Our target is a DUF2642 domain-containing protein from Lentilactobacillus, possibly just one domain of it, and our binder is a nanobody of 126 residues.

Here is the target sequence: MTMLTIATKEISNELMNAYKNKKLVRIQTGDGTLTGSVAAVNDDQAFIERPAKGVTVVKLGSIDHVQVLN

And here is the starting design: QVQLVESGGGLVQPGGSLRLSCAASGFSLSSERVHFTGWFRQAPGQGLEAVAAIYTGGGTIYYADSVKGRFTISRDNSKNTLYLQMNSLRAEDTAVYYCAAAIAEYSPGSGPTPYWGQGTLVTVSS

The two are predicted to dock like this:
Amino acid sequence: MTMLTIATKEISNELMNAYKNKKLVRIQTGDGTLTGSVAAVNDDQAFIERPAKGVTVVKLGSIDHVQVLN
Amino acid sequence: QVQLVESGGGLVQPGGSLRLSCAASGFSLSSERVHFTGWFRQAPGQGLEAVAAIYTGGGTIYYADSVKGRFTISRDNSKNTLYLQMNSLRAEDTAVYYCAAAIAEYSPGSGPTPYWGQGTLVTVSS
């Protein structure tokens, strides 16, 4: 298992936990940050629902950091 | 299993109209397990853009600013089909259009999972 595979698995678990606990997340990528609620997640991508911007599709491999908010 | 199948794409002149359909099977579009259903598009060399979506219960509808007033999302629960009516089409609307859904799994503690159709190509050109 590569470090990228471990990192994306950990990110997927963090996003799933945020969904379960009804917490917002702030996601940092190379293109900037986005904040929203987790609408869906699998091993490859996440759907992040943002107010007034709809759902943004984020590849887990592009995520540098996830911060769970409340 | 869960399947989404798009249809209705094709070649159309600027100013024209198309209606896209997304036939769903393996789940009901009206199910409470469906967090949203919607349309995304991807133009050549660009990222995925959310176009329109219907959220849980069908009460909240999202449209991208670029399509407001021209596109209408709707669904027919008796046919288990999601639609995108596209009017006043422009060259910049050229893209592969995808139907997507976020559907909660039955497993305790599982979150909703994304599902995608195969895409249907819309080309707006003279």

Every structure here is predicted, and every shift in binding is computed from those structures, not measured. Residues are numbered sequentially along each chain, without an antibody numbering scheme.

Let's see how the nanobody sits. Its framework lies against the target's strands, with F40, L48 and W116 between them covering target Q45, F47, V55 and V57. In CDR1, H35 and F36 both meet target A39. CDR2 brings Y55 to target E49 and V55, and Y62 to target K53 and G54. CDR3 reaches from the strands to the target's helical Y19 and K20, making its contacts through A100, G109, P112 and P114.

All changes are in the binder, and we compare each variant with the baseline, the best design up to that point.

## F36I, T37L and G109D

We begin with F36I and T37L in CDR1, plus G109D in CDR3. Together they are predicted to boost binding, and all three enter the baseline.

F36 rests against target A39, F47 and V55, whereas the smaller isoleucine only grazes A39 and V55. Position 37 has no lasting contact either way, and position 109 keeps its backbone hydrogen bond to target K20. Elsewhere, binder A100 loses target F47, and binder P112 loses target A39. These losses don't explain a gain. An aspartate near a lysine may help electrostatically, but we cannot credit any single change.

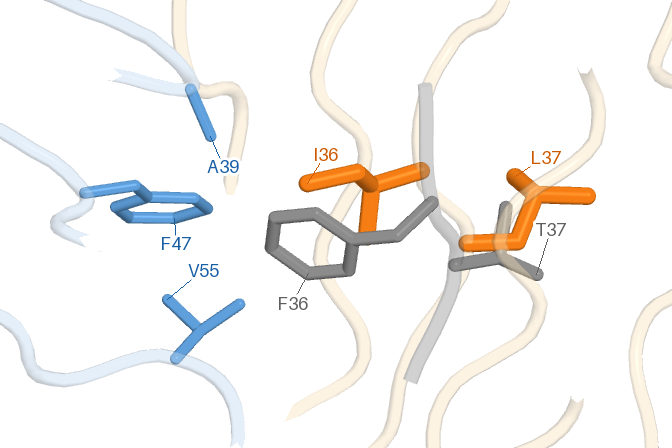
F36I and T37L beside target A39, F47 and V55, with old side chains in gray, new ones in orange and target residues in blue. Throughout, dashed lines are the polar contacts of just the one model drawn; some don't hold up in repeat predictions, and the text doesn't count them.

## P112A

Next, P112A in CDR3 gives a poorer predicted binder, so the proline stays.

Alanine keeps the packing against target Y19 and A40 and the backbone-to-backbone hydrogen bond with V41. Binder H35, I36 and A100 even gain contacts. The cost is therefore not evident from what touches what; perhaps proline's ring helps by holding the loop in shape.

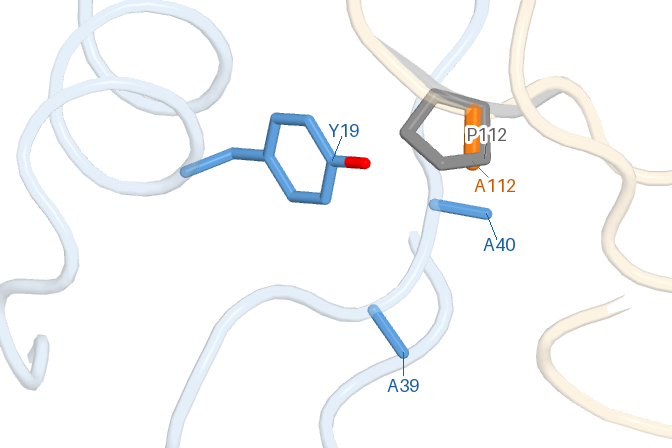
P112A with target Y19, A39 and A40.

## H35W

In CDR1, H35W is predicted to diminish binding sharply, and we keep histidine.

In the baseline, H35 just brushes target Y19. With tryptophan, the model cannot place the nanobody reliably, so we have no new contacts to read. A light contact need not mean spare room, and the double ring may simply be too large.

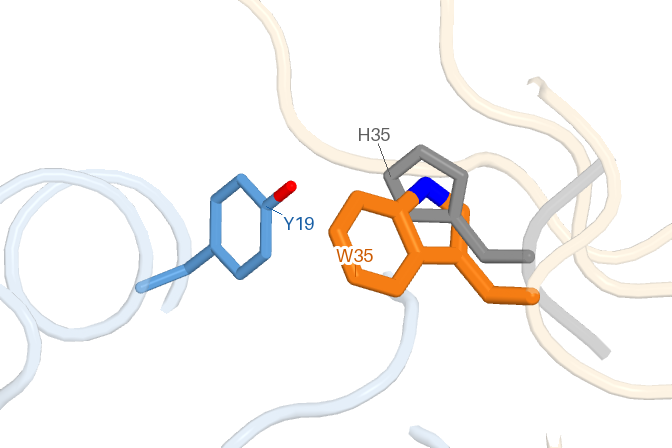
H35W with target Y19.

## P114I

Back in CDR3, P114I is predicted to be highly damaging and is dropped.

P114 nestles against target A40, V41, N42 and F47, while the isoleucine variant has no dependable binding orientation. Both side chains are hydrophobic, which suggests that proline's compact shape or its restraint on the backbone is what suits this site.

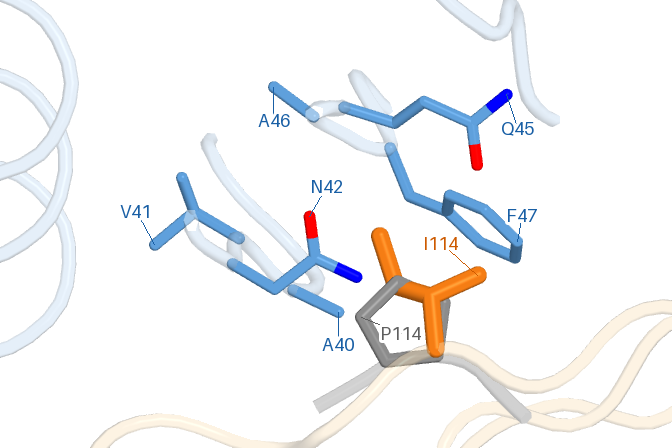
P114I among target A40, V41, N42, Q45 and F47.

## Y55W, Y62L and P112M

Now we combine Y55W and Y62L in CDR2 with P112M in CDR3. The result is a much poorer predicted binder, and the baseline stands.

Y55 normally lies against target E49 and V55, Y62 against K53 and G54, and P112 against Y19 and A40. With both loops altered, no convincing complex emerges. Extra bulk at position 55 or loss of the proline could be responsible, but this variant cannot separate the effects.

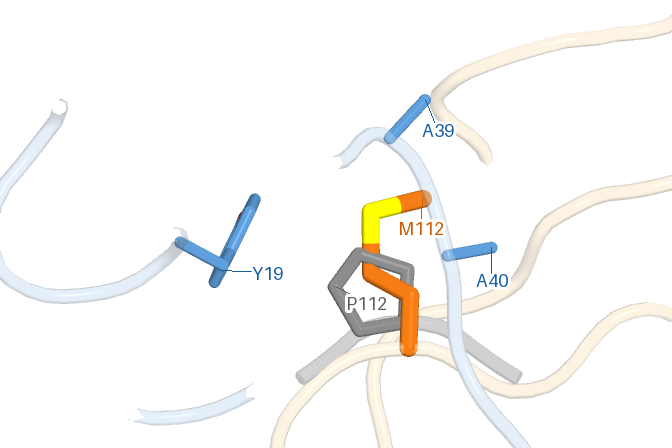
P112M with target Y19, A39 and A40, the variant overlaid on the earlier design's pose.

## Y62N

Taken alone, Y62N in CDR2 is predicted to be tolerated, with binding about unchanged. The baseline keeps tyrosine.

Tyrosine hydrogen-bonds to the backbone of target K53 and leans on K53 and G54. Asparagine retains only the contact with G54. Apparently the ring and its hydrogen bond add little overall, perhaps because water can satisfy that backbone just as well.

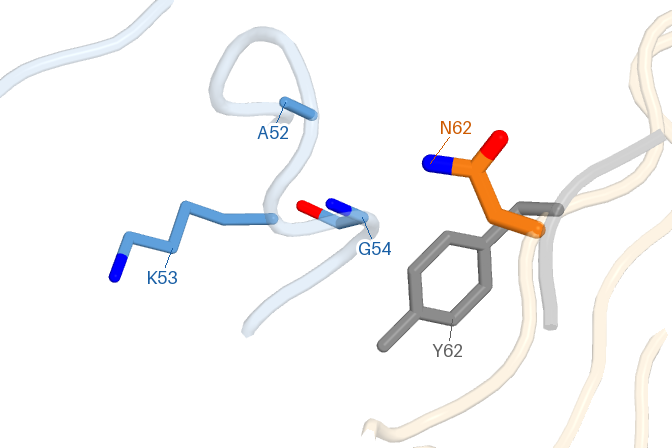
Y62N beside target A52, K53 and G54.

## P108D

What about P108D in CDR3? It is predicted to diminish binding greatly, so we leave it behind.

P108 only skims target K20, yet with aspartate the nanobody's placement becomes uncertain. So slight a contact hardly explains the loss. The proline may shape the loop, or a further negative charge beside binder D109 may be unfavorable.

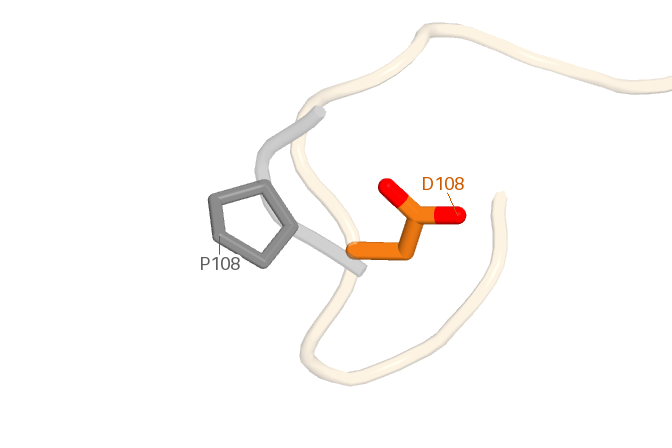
P108D, with no target residue near enough to draw.

## Y55F

The CDR2 change Y55F makes a far poorer predicted binder and is not kept.

Y55 sits against target E49 and V55. Phenylalanine keeps the ring and lacks only the hydroxyl, yet the model no longer settles on a complex. We might infer that the hydroxyl suits the polar surroundings of E49, although no steady hydrogen bond is seen there. Notice how differently the two CDR2 tyrosines respond to substitution.

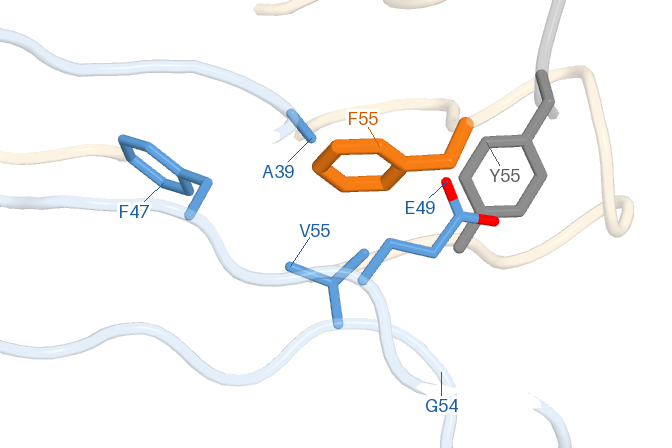
Y55F with target A39, F47, E49, G54 and V55.

## A104S

The CDR3 change A104S is predicted to be advantageous, and it joins the baseline.

Neither alanine nor serine makes a persistent contact with the target, so direct contacts offer no explanation. A small polar side chain might suit the solvent better or help the loop adopt its bound shape.

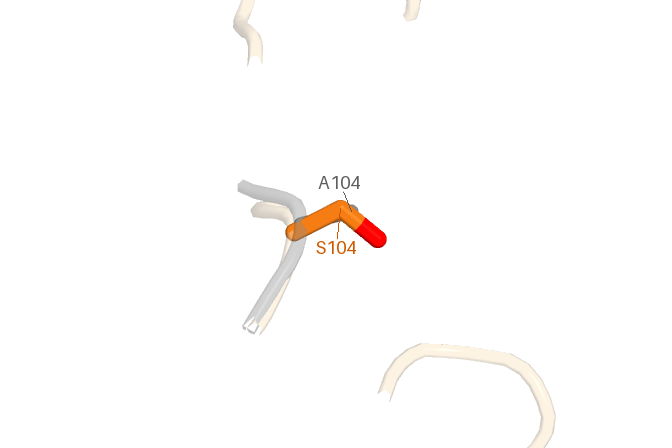
A104S, with no target residue close enough to show.

## H35I, A102M and G111L

Here H35I in CDR1 comes with A102M and G111L in CDR3. The set is predicted to be severely damaging, and none of it is carried forward.

In the baseline, A102 presses against target F47, H35 lightly touches target Y19, and G111 grazes target M16 and Y19. The variant has no trustworthy placement. Both CDR3 changes enlarge very small residues, so crowding is plausible, though we cannot assign it to either position or clear H35I.

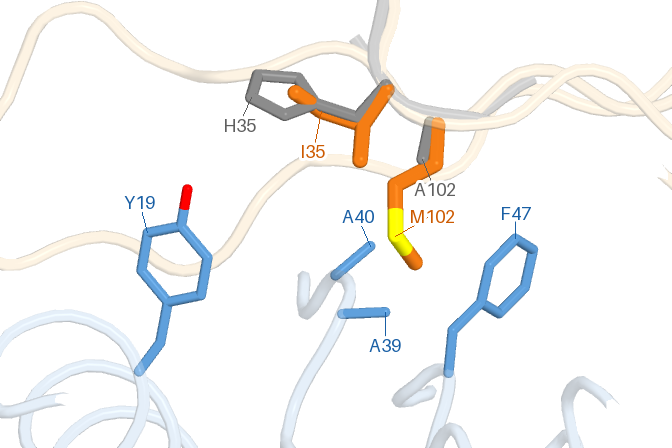
A102M and H35I with target Y19, A39, A40 and F47, the variant overlaid on the earlier design's pose.

## P114L

We return to position 114 of CDR3 with P114L. It is predicted to diminish binding steeply, and proline remains.

In this baseline the proline touches target Q45 as well as A40, V41, N42 and F47. Leucine, like isoleucine, leaves the complex poorly defined. Moving the side chain's branch point does not help, which strengthens the case for the ring itself.

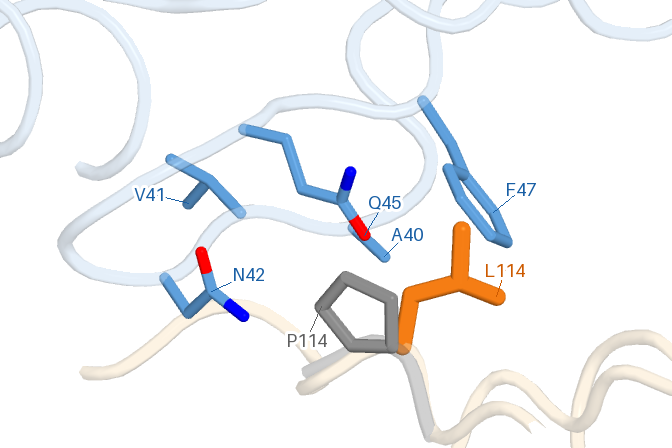
P114L with target A40, V41, N42, Q45 and F47, superimposed on the earlier design's pose.

## Y62D, D109M and P114Y

This variant joins Y62D in CDR2 to D109M and P114Y in CDR3. It is a far poorer predicted binder, so we set it aside.

The baseline's hydrogen bonds from Y62 to target K53 and from D109 to target K20 cannot be checked, because the new arrangement is unreliable. Putting tyrosine in proline's place against the target's strands is a natural suspect, given the single changes at 114, but the two changes in charge may also matter.

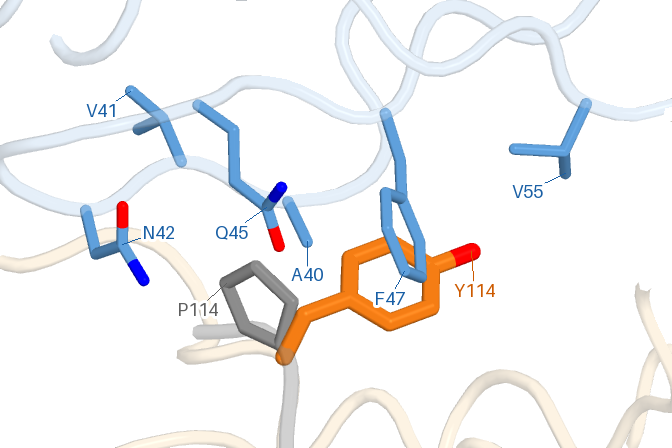
P114Y with target A40, V41, N42, Q45, F47 and V55, placed on the earlier design's pose.

## H35W, Y55N and D109Y

With H35W, Y55N and D109Y we have one change in each CDR. Predicted binding falls a long way, and the baseline is unchanged.

Asparagine removes the ring that lies against target E49 and V55, tyrosine removes the negative charge near target K20, and tryptophan adds bulk near target Y19. No clear binding arrangement results. Since H35W was already very damaging alone in the predictions, we learn little about its companions.

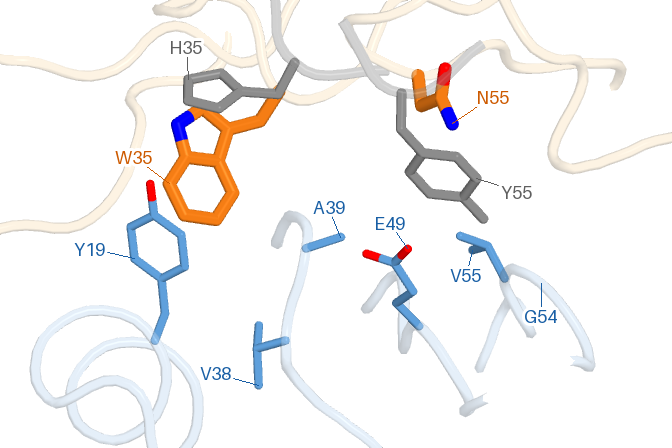
H35W and Y55N with target Y19, V38, A39, E49, G54 and V55.

## T113K

Now take T113K, between CDR3's P112 and P114. This change is predicted to boost binding, and we carry it forward.

Threonine sits against target V41 and N42, whereas lysine makes only glancing contact with A40 and V41. Closer packing is evidently not the reason. The target has aspartates at positions 43 and 44, so a longer-range attraction is conceivable, but no salt bridge is seen.

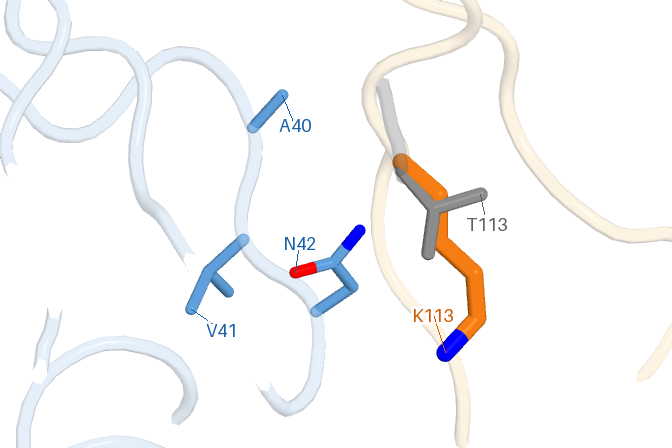
T113K beside target A40, V41 and N42.

## P112W

One position earlier, P112W is predicted to be very damaging, and the baseline holds.

Proline fits against target Y19 and A40 while its backbone pairs with that of V41. Alanine preserved that arrangement at a cost, but tryptophan yields no reliable complex. It may add crowding to the loss of proline's rigidity, just where the two backbones come close.

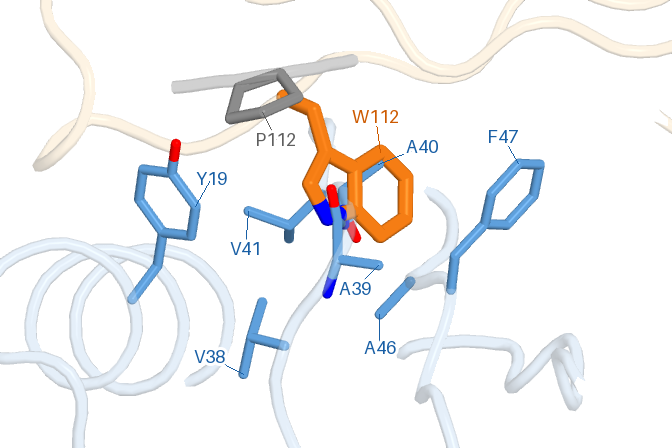
P112W with target Y19, A39, A40, V41 and F47, overlaid on the earlier design's pose.

## I36W, Y55H and P112Y

Next come I36W in CDR1, Y55H in CDR2 and P112Y in CDR3. Together they give a much poorer predicted binder and are discarded.

I36 has only faint contact with target A39 and V55, while Y55 rests on target E49 and V55, and P112 on target Y19 and A40. The variant cannot be positioned with confidence. That agrees with the sensitivity we have seen at 55 and 112, and leaves the effect of I36W unknown.

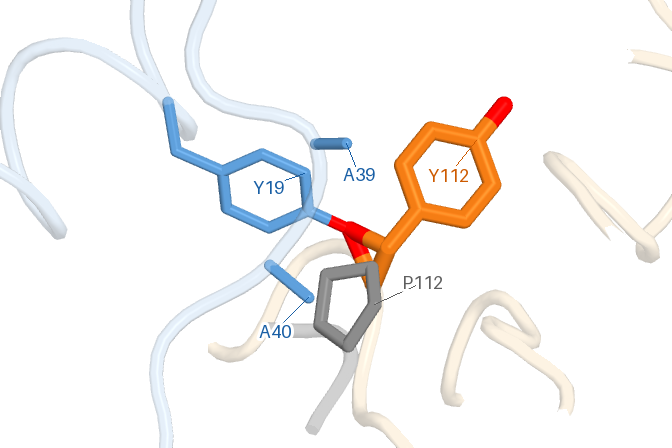
P112Y with target Y19, A39 and A40.

## A102G, D109S and P114F

The changes A102G, D109S and P114F all lie in CDR3. They are predicted to diminish binding substantially, and we keep none.

Glycine removes the methyl group that meets target F47, serine replaces an aspartate that now only brushes target K20, and phenylalanine puts a large ring where proline meets the strands. The resulting complex is too uncertain to interpret. Losing P114 could be enough, though it is not isolated here.

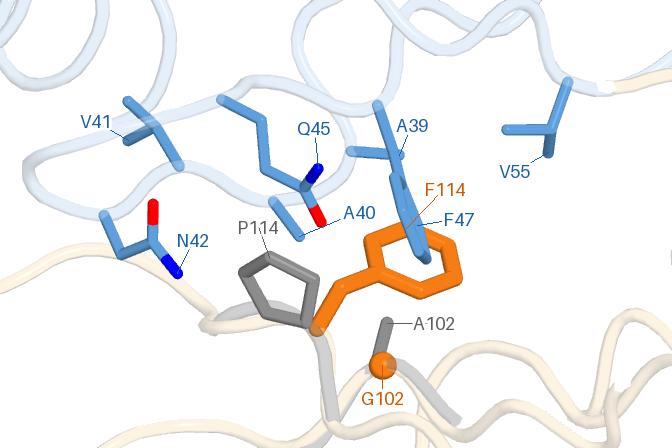
P114F and A102G with target A40, V41, N42, Q45 and F47, superimposed on the earlier design's pose.

## The design and its target

The best design in the series carries F36I, T37L, A104S, G109D and T113K. It is a far better predicted binder than the start, and its interface is modelled with confidence.

Here is its sequence: QVQLVESGGGLVQPGGSLRLSCAASGFSLSSERVHILGWFRQAPGQGLEAVAAIYTGGGTIYYADSVKGRFTISRDNSKNTLYLQMNSLRAEDTAVYYCAAAISEYSPDSGPKPYWGQGTLVTVSS

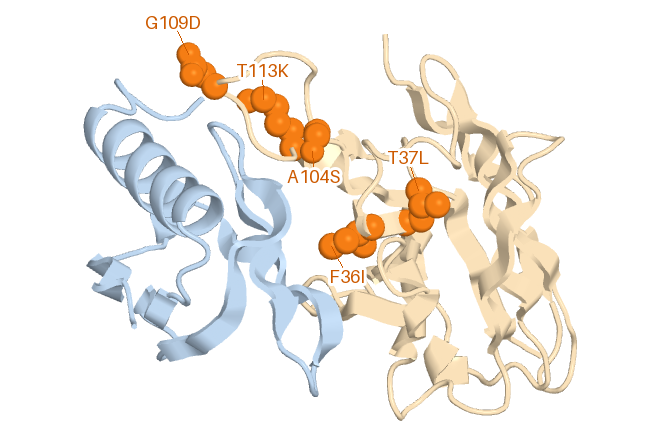
The whole final complex, with the target in pale blue, the binder in pale orange and side chains that differ from the start as orange spheres.

So what does this target want? The predictions favor a binder that covers the hydrophobic strand residues F47, V55 and V57. Framework F40, L48 and W116 do this with aromatic and aliphatic side chains, W116 also hydrogen-bonding to target Q45, although none of them was varied. The small binder residue A102 also meets F47, and was only replaced alongside other changes.

The clearest preferences are for proline at binder 112, against target Y19 and A40 with a backbone hydrogen bond to V41; proline at 114, against target A40, V41, N42, Q45 and F47; and tyrosine, hydroxyl included, at 55, against target E49 and V55. Binder position 62 is more forgiving, accepting tyrosine or asparagine beside target G54.

The predicted gains lie around that core, at positions that end up with little or no direct contact: serine at 104, lysine at 113, and I36, L37 and D109 as a group. The predictions argue against tryptophan at 35, aspartate at 108, even the conservative phenylalanine at 55, and trading either interface proline for a larger hydrophobic side chain.